# Mutating a nanobody against MJ0141

The target is the putative protein adenylyltransferase MJ0141.

Target sequence: MEIIEIIKEFKKDISTILKDKLDRVILFGSYARGDYDEESDVDVLILVKEMPTLKEKQKIIKIASRYSLKYDILISPIIYKKTIKTSFIDEVENYGVEV

Starting nanobody, numbered sequentially: QVQLVESGGGLVQAGGSLRLSCTASGRTSSIWLVAWFRQAPGKERDRVSAIFLKLGVTWYHDSVKGRFTISRDNAKNTVYLQMNSLKPEDTAVYYCAAKSTDGSRNLRRMDYWGQGTQVTVSS

Predicted starting complex, target first:
Amino acid sequence: MEIIEIIKEFKKDISTILKDKLDRVILFGSYARGDYDEESDVDVLILVKEMPTLKEKQKIIKIASRYSLKYDILISPIIYKKTIKTSFIDEVENYGVEV
Amino acid sequence: QVQLVESGGGLVQAGGSLRLSCTASGRTSSIWLVAWFRQAPGKERDRVSAIFLKLGVTWYHDSVKGRFTISRDNAKNTVYLQMNSLKPEDTAVYYCAAKSTDGSRNLRRMDYWGQGTQVTVSS
């Protein structure tokens, strides 16, 4: 299964946790560029309208871990509020792959 | 360095139960994932179950879901595999394996392996 399809499934699962808070899910890093290797994490930016509670964050990390074991990849999720403006977030929004 | 020692294997009748233990020693704080693998004669080694030690997230191969349960006792540096409703096709050498923070990030490559323990399920 291609990485995009895996991250689409992941997005579906985390949307049951985040619901209206979820804004966008963006694949970035080496998997988005296509230069990944066996040692690369799958970097995923989760933009939210409102920050999840600690309990919700833990559920998201557990889902990422479950997908990591299912597909033998190491998913590295990062959660940011969509209103935050940094050069990192700008680069991910411009060069990442929205899912 | 980490050492893994399996125990609890043996002979059991179909429908029976066994509990395998995997005890870690050495630099156990570096271990973040423990998995059980099994290998039957003439077959490839397959991952049966795994647990992320910090958050307790578990995974099971479809062939064992509902019958096997992986768990951890942090105080004893031990991971268990409870095997219920055993079938003859579960017969194999069972191996405990672990991933370390200093090891490969590739989940298909385990950093440490135990010696294996034989499980034999008679009909």

All structures and outcomes here are computed predictions rather than measurements, so real binding may differ.

## L33G/F52W/W59L/L107A

L33G/F52W/W59L/L107A heavily underperforms the starting nanobody in silico. Binder Leu33, Phe52 and Trp59 all surround Leu69 on a target helix, while binder Leu107 rests against target Ser68 and Asp72. The mutant cannot be placed reliably, perhaps because reshaping so many side chains dismantles the hydrophobic cover over Leu69.

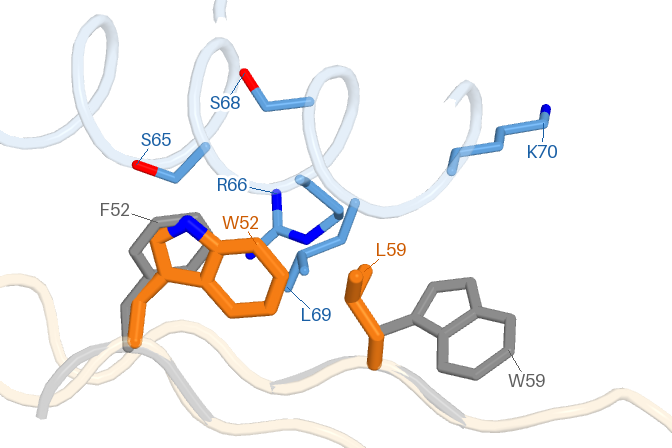
F52W/W59L overlaid on the parent's pose near target Ser65 and Leu69, with old side chains gray, new ones orange and target residues blue. Only one of the repeated predictions is pictured each time, with dashes for its possible hydrogen bonds; a bond that most other predictions lack is treated as absent in the text.

## L107W/R108L

L107W/R108L comes out far behind in the prediction, leaving the starting nanobody as the parent sequence. Both original CDR3 residues touch target Asp72, Arg108 through a salt bridge. Leucine cannot supply that charge, and tryptophan may be too bulky for the neighboring position.

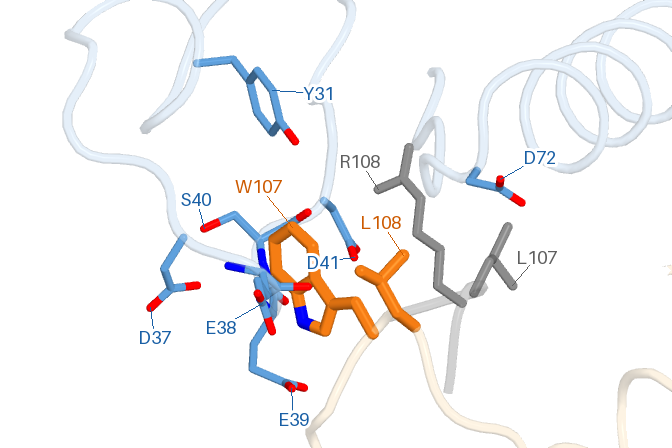
L107W/R108L overlaid on the parent's pose near target Glu38, Glu39 and Asp72.

## G56D/L107M

G56D/L107M is a better predicted binder and becomes the parent sequence. Binder Met107 keeps leucine's contacts with target Ser68 and Asp72 and also reaches Ile73 and Leu74. Its longer, flexible side chain plausibly suits this hydrophobic stretch of loop. Binder position 56 makes no consistent contact before or after, although a contribution from aspartate cannot be excluded.

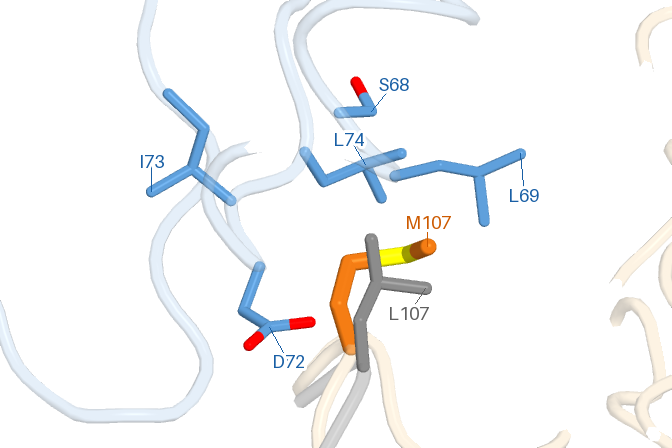
L107M beside target Ser68, Asp72, Ile73 and Leu74.

## A50H/N106E

With A50H/N106E, the modelled interaction gets much weaker. In the parent, Ala50 grazes target Leu69 and Asn106 lies against target Glu38. The mutant has no dependable placement, but histidine could crowd Leu69, and glutamate would bring negative charge to an already acidic target loop.

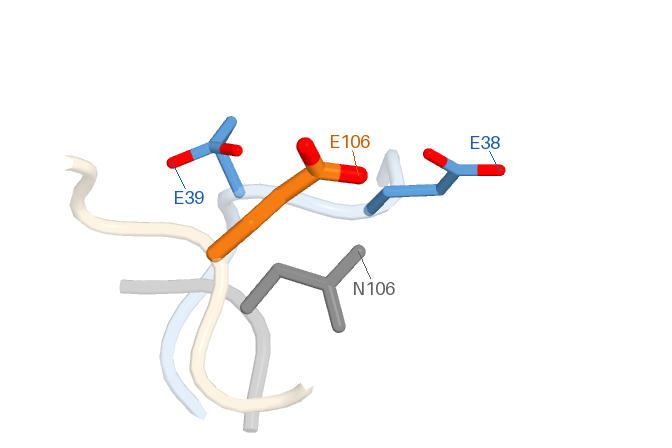
N106E overlaid on the parent's pose beside target Glu38 and Glu39.

## F52K/S104R

F52K/S104R is predicted to be severely damaging. Binder Phe52 sits against target Ser65 and Leu69, and binder Ser104 hydrogen-bonds to target Glu39. Lysine may be uncomfortable beside the leucine. Arginine complements glutamate in charge, yet may be too long to fit where serine does.

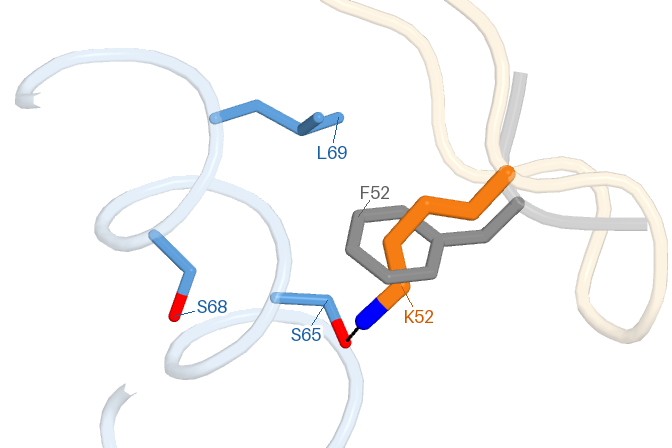
F52K near target Ser65, Ser68 and Leu69.

## L33Q/S104N

L33Q/S104N is a much poorer predicted binder. Glutamine puts a polar amide where binder Leu33 makes a hydrophobic contact with target Leu69. Asparagine can donate a hydrogen bond, but may miss the geometry that binder Ser104 has with target Glu39. Either mutation could be responsible.

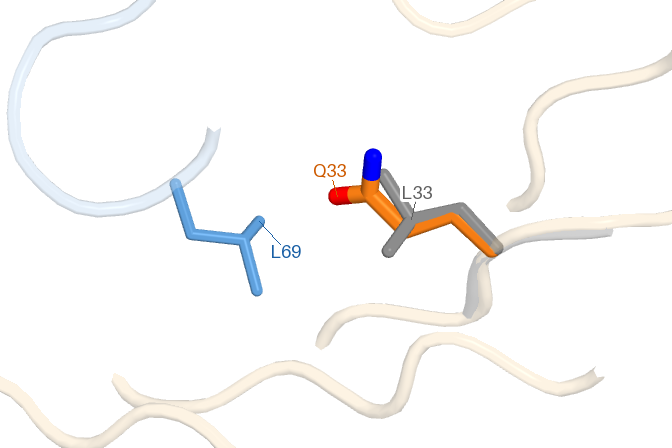
L33Q overlaid on the parent's pose beside target Leu69.

## S104P/R109E

S104P/R109E underperforms by a wide margin in silico. The parent's Arg109 forms salt bridges with target Glu38 and Glu39, so reversing its charge probably turns attraction into repulsion. Proline also removes the binder's Ser104 hydroxyl and restricts the CDR3 backbone.

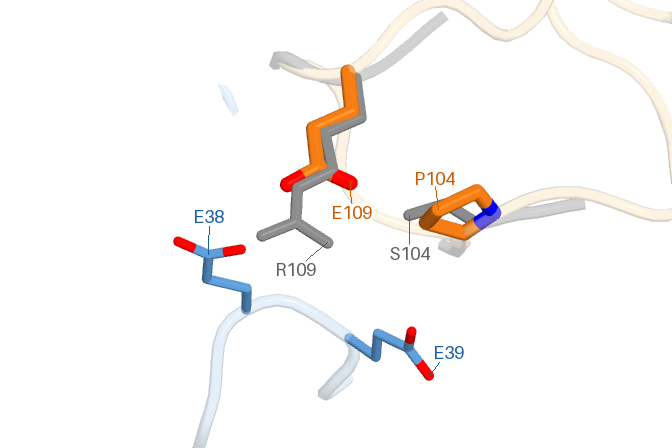
S104P/R109E near target Glu38 and Glu39.

## L55V/S104D/N106H/R109W

The prediction puts L55V/S104D/N106H/R109W far behind the parent sequence. Valine shortens binder Leu55, which touches target Ile61, while the other mutations all alter partners of target Glu38 and Glu39. Adding aspartate and removing arginine probably makes CDR3 a poorer match for that acidic pair.

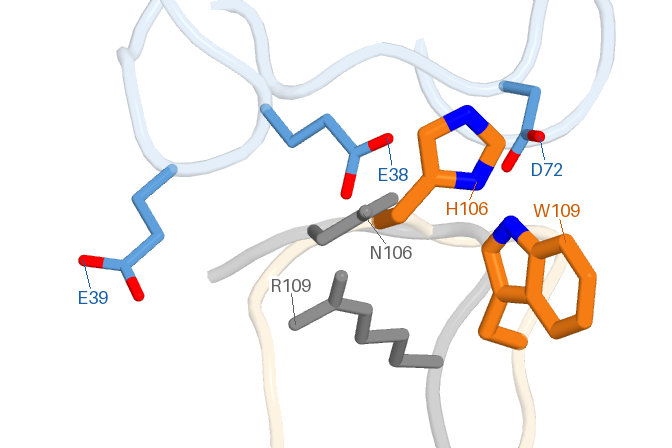
N106H/R109W near target Glu38, Glu39 and Asp72.

## A50F/W59Y

A50F/W59Y greatly weakens the modelled interaction. Binder Trp59 lies against target Leu69, which binder Ala50 only brushes. Phenylalanine may overfill the space left by alanine, and tyrosine offers less surface than tryptophan. Simply surrounding Leu69 with aromatic rings appears insufficient.

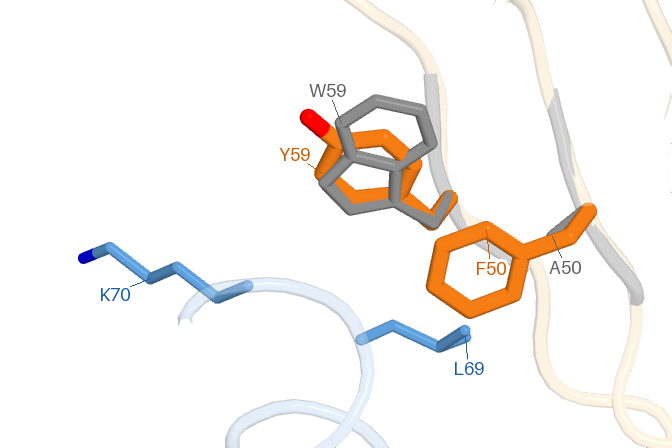
A50F/W59Y overlaid on the parent's pose near target Leu69 and Lys70.

## S104P/R108K

S104P/R108K is predicted to be highly damaging. Binder Arg108 rests against target Asp72, and lysine keeps its charge but loses the flat guanidinium group. Proline again replaces the serine that bonds to target Glu39. It is the more drastic mutation, though the two effects cannot be separated.

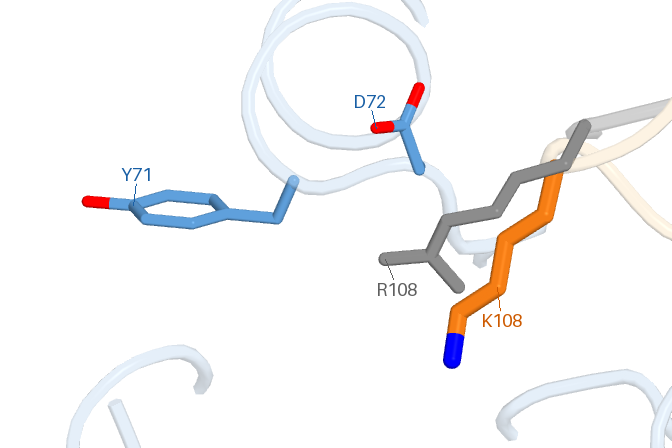
R108K beside target Tyr71 and Asp72.

## L55F/N106P

In silico, L55F/N106P falls far short of the parent sequence. Phenylalanine adds bulk where binder Leu55 meets target Ile61, and proline removes the Asn106 amide beside target Glu38. Crowding at the helix or a distorted CDR3 could explain why no convincing complex emerges.

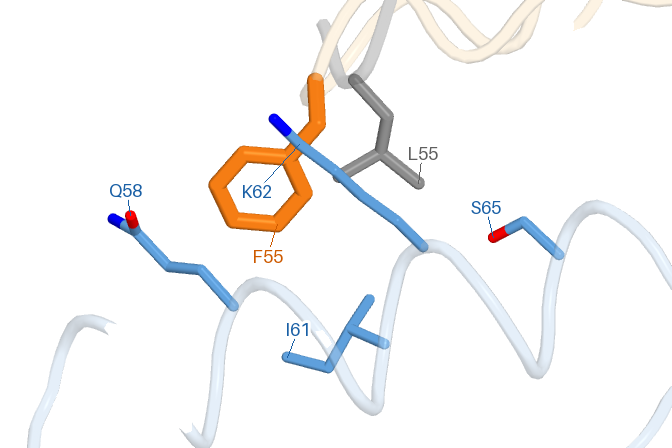
L55F near target Gln58, Ile61, Lys62 and Ser65.

## W32R/M107K

W32R/M107K makes a far poorer predicted binder. Binder Trp32 skims target Leu74, while binder Met107 lies along target Ser68, Asp72, Ile73 and Leu74. Both mutations introduce charge near hydrophobic side chains, and the cost of shedding water may outweigh any attraction to Asp72.

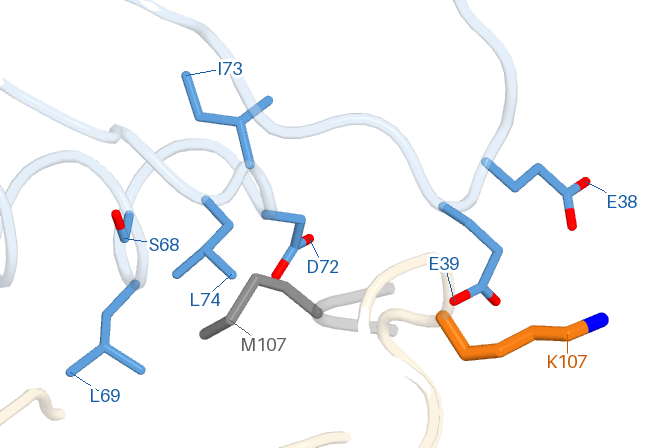
M107K overlaid on the parent's pose near target Asp72, Ile73 and Leu74.

## N106L/R108Y

The modelled interaction gets far weaker with N106L/R108Y. Binder Asn106 and Arg108 contact target Glu38 and Asp72, respectively. Leucine's side chain cannot hydrogen-bond and tyrosine carries no positive charge, so both are probably worse neighbors for these carboxylates.

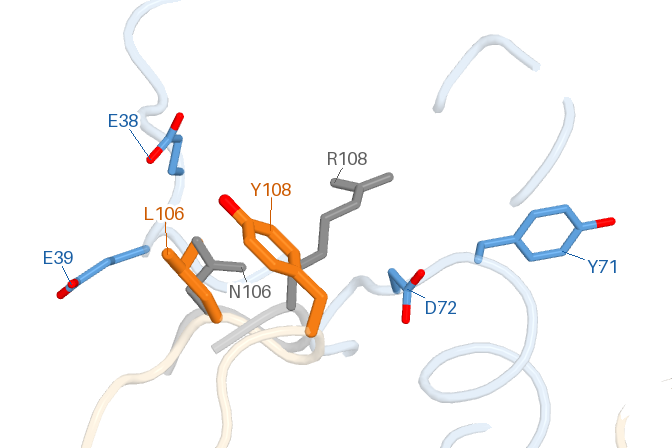
N106L/R108Y near target Glu38, Glu39, Tyr71 and Asp72.

## F52A/K54L/L55A/R109K

F52A/K54L/L55A/R109K comes out far ahead in the prediction, and all four mutations join G56D/L107M in the parent sequence. Binder Ala52 only grazes target Ser65 and Leu69, where phenylalanine was firmly packed. Binder Ala55 gives up target Ile61 for light contact with Lys62 and Ser65, and position 54 has no stable contact either way.

In CDR3, Lys109 merely brushes target Glu39, losing arginine's salt bridges, while Arg105 gains packing against that glutamate. These mostly lighter contacts do not explain so large a gain. Smaller CDR2 side chains might let the nanobody settle more comfortably against the helix.

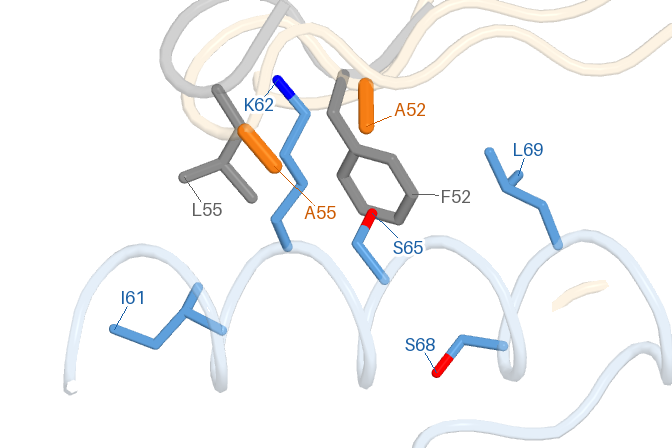
F52A/L55A near target Ile61, Lys62, Ser65 and Leu69.

## A55L/R105I

A55L/R105I drastically underperforms the new parent in silico. Binder Arg105 forms a salt bridge with target Asp41, lies against Glu39 and Leu74, and hydrogen-bonds to Glu39 through its own backbone. Isoleucine lacks both its charge and its reach. Since earlier parents accommodate Leu55, R105I is the likelier cause, although restoring leucine may also undo some of the previous gain.

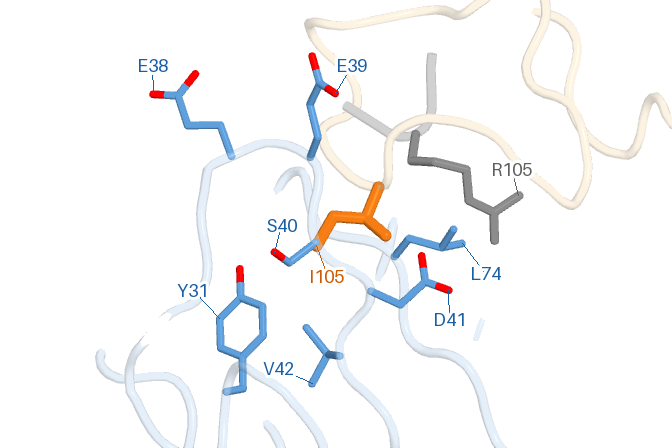
R105I near target Glu39, Asp41 and Leu74.

## A52D/S100R

A52D/S100R is predicted to be advantageous and is carried forward. Binder Asp52 replaces alanine's glancing contacts with a hydrogen bond to target Ser65, a natural pairing of carboxylate and hydroxyl. Binder Trp32 also settles against target Leu74. Position 100 of the binder makes no lasting contact as serine or arginine, but could help indirectly, so the credit belongs to the pair.

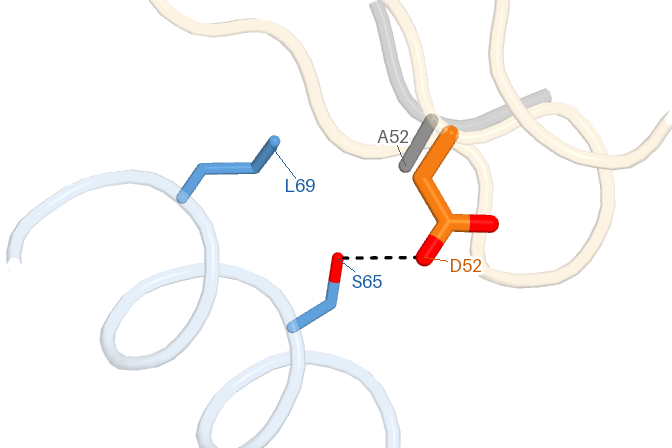
A52D beside target Ser65 and Leu69.

## W32F/D52Y/S104P/N106S

W32F/D52Y/S104P/N106S lands far behind in the prediction and is not kept. It shrinks the binder ring on target Leu74 and replaces the hydrogen-bonding partners of target Ser65, Glu39 and Glu38. With no reliable complex to inspect, the loss cannot be assigned to any one mutation.

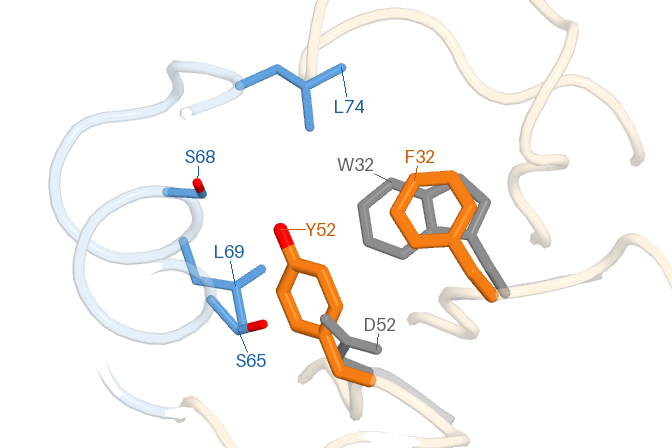
W32F/D52Y near target Ser65, Leu69 and Leu74.

## The best predicted design

The best design carries F52D/K54L/L55A/G56D/S100R/L107M/R109K. It far outperforms the starting nanobody in silico, and its interface is confidently modelled.

Final sequence: QVQLVESGGGLVQAGGSLRLSCTASGRTSSIWLVAWFRQAPGKERDRVSAIDLLADVTWYHDSVKGRFTISRDNAKNTVYLQMNSLKPEDTAVYYCAAKRTDGSRNMRKMDYWGQGTQVTVSS

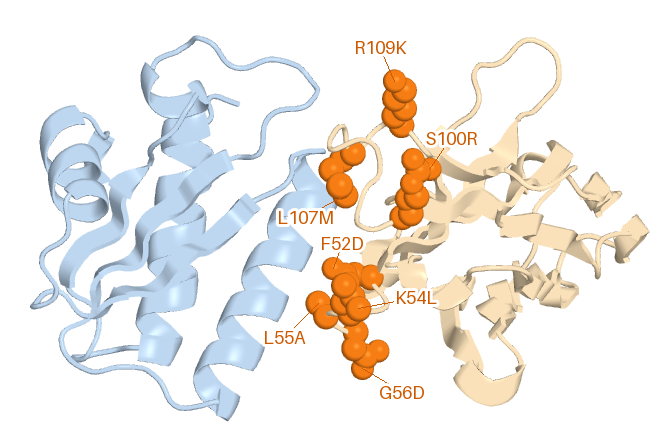
The final complex, with the target pale blue, the binder pale orange and side chains that differ from the start as orange spheres.

## What the predictions favor

Along the target helix, the predictions favor hydrophobic cover for Leu69 from binder Leu33 and Trp59, with binder Val57 against target Lys62, Ser65 and Arg66. Short side chains appear to suit the nearby CDR2 positions: Asp52 bonds to target Ser65, and the backbones of Ala55 and Asp56 bond to target Lys62. Framework Arg47, never mutated, engages the target's Leu69 backbone and Asp72.

At the acidic target loops, they favor polar or positive binder residues: Ser104 for Glu39, Arg105 for Glu39 and Asp41, Asn106 for Glu38, and Arg108 for Asp72. The hydrophobic patch next door takes binder Met107 against target Ile73 and Leu74, with binder Trp32 also on Leu74.

The predictions disfavor mutants with proline or acidic residues at binder positions 104 and 106, added bulk at 50, charge at 32 and 107, or loss of Arg105. Every mutant combines several mutations, so these preferences are inferences rather than isolated effects.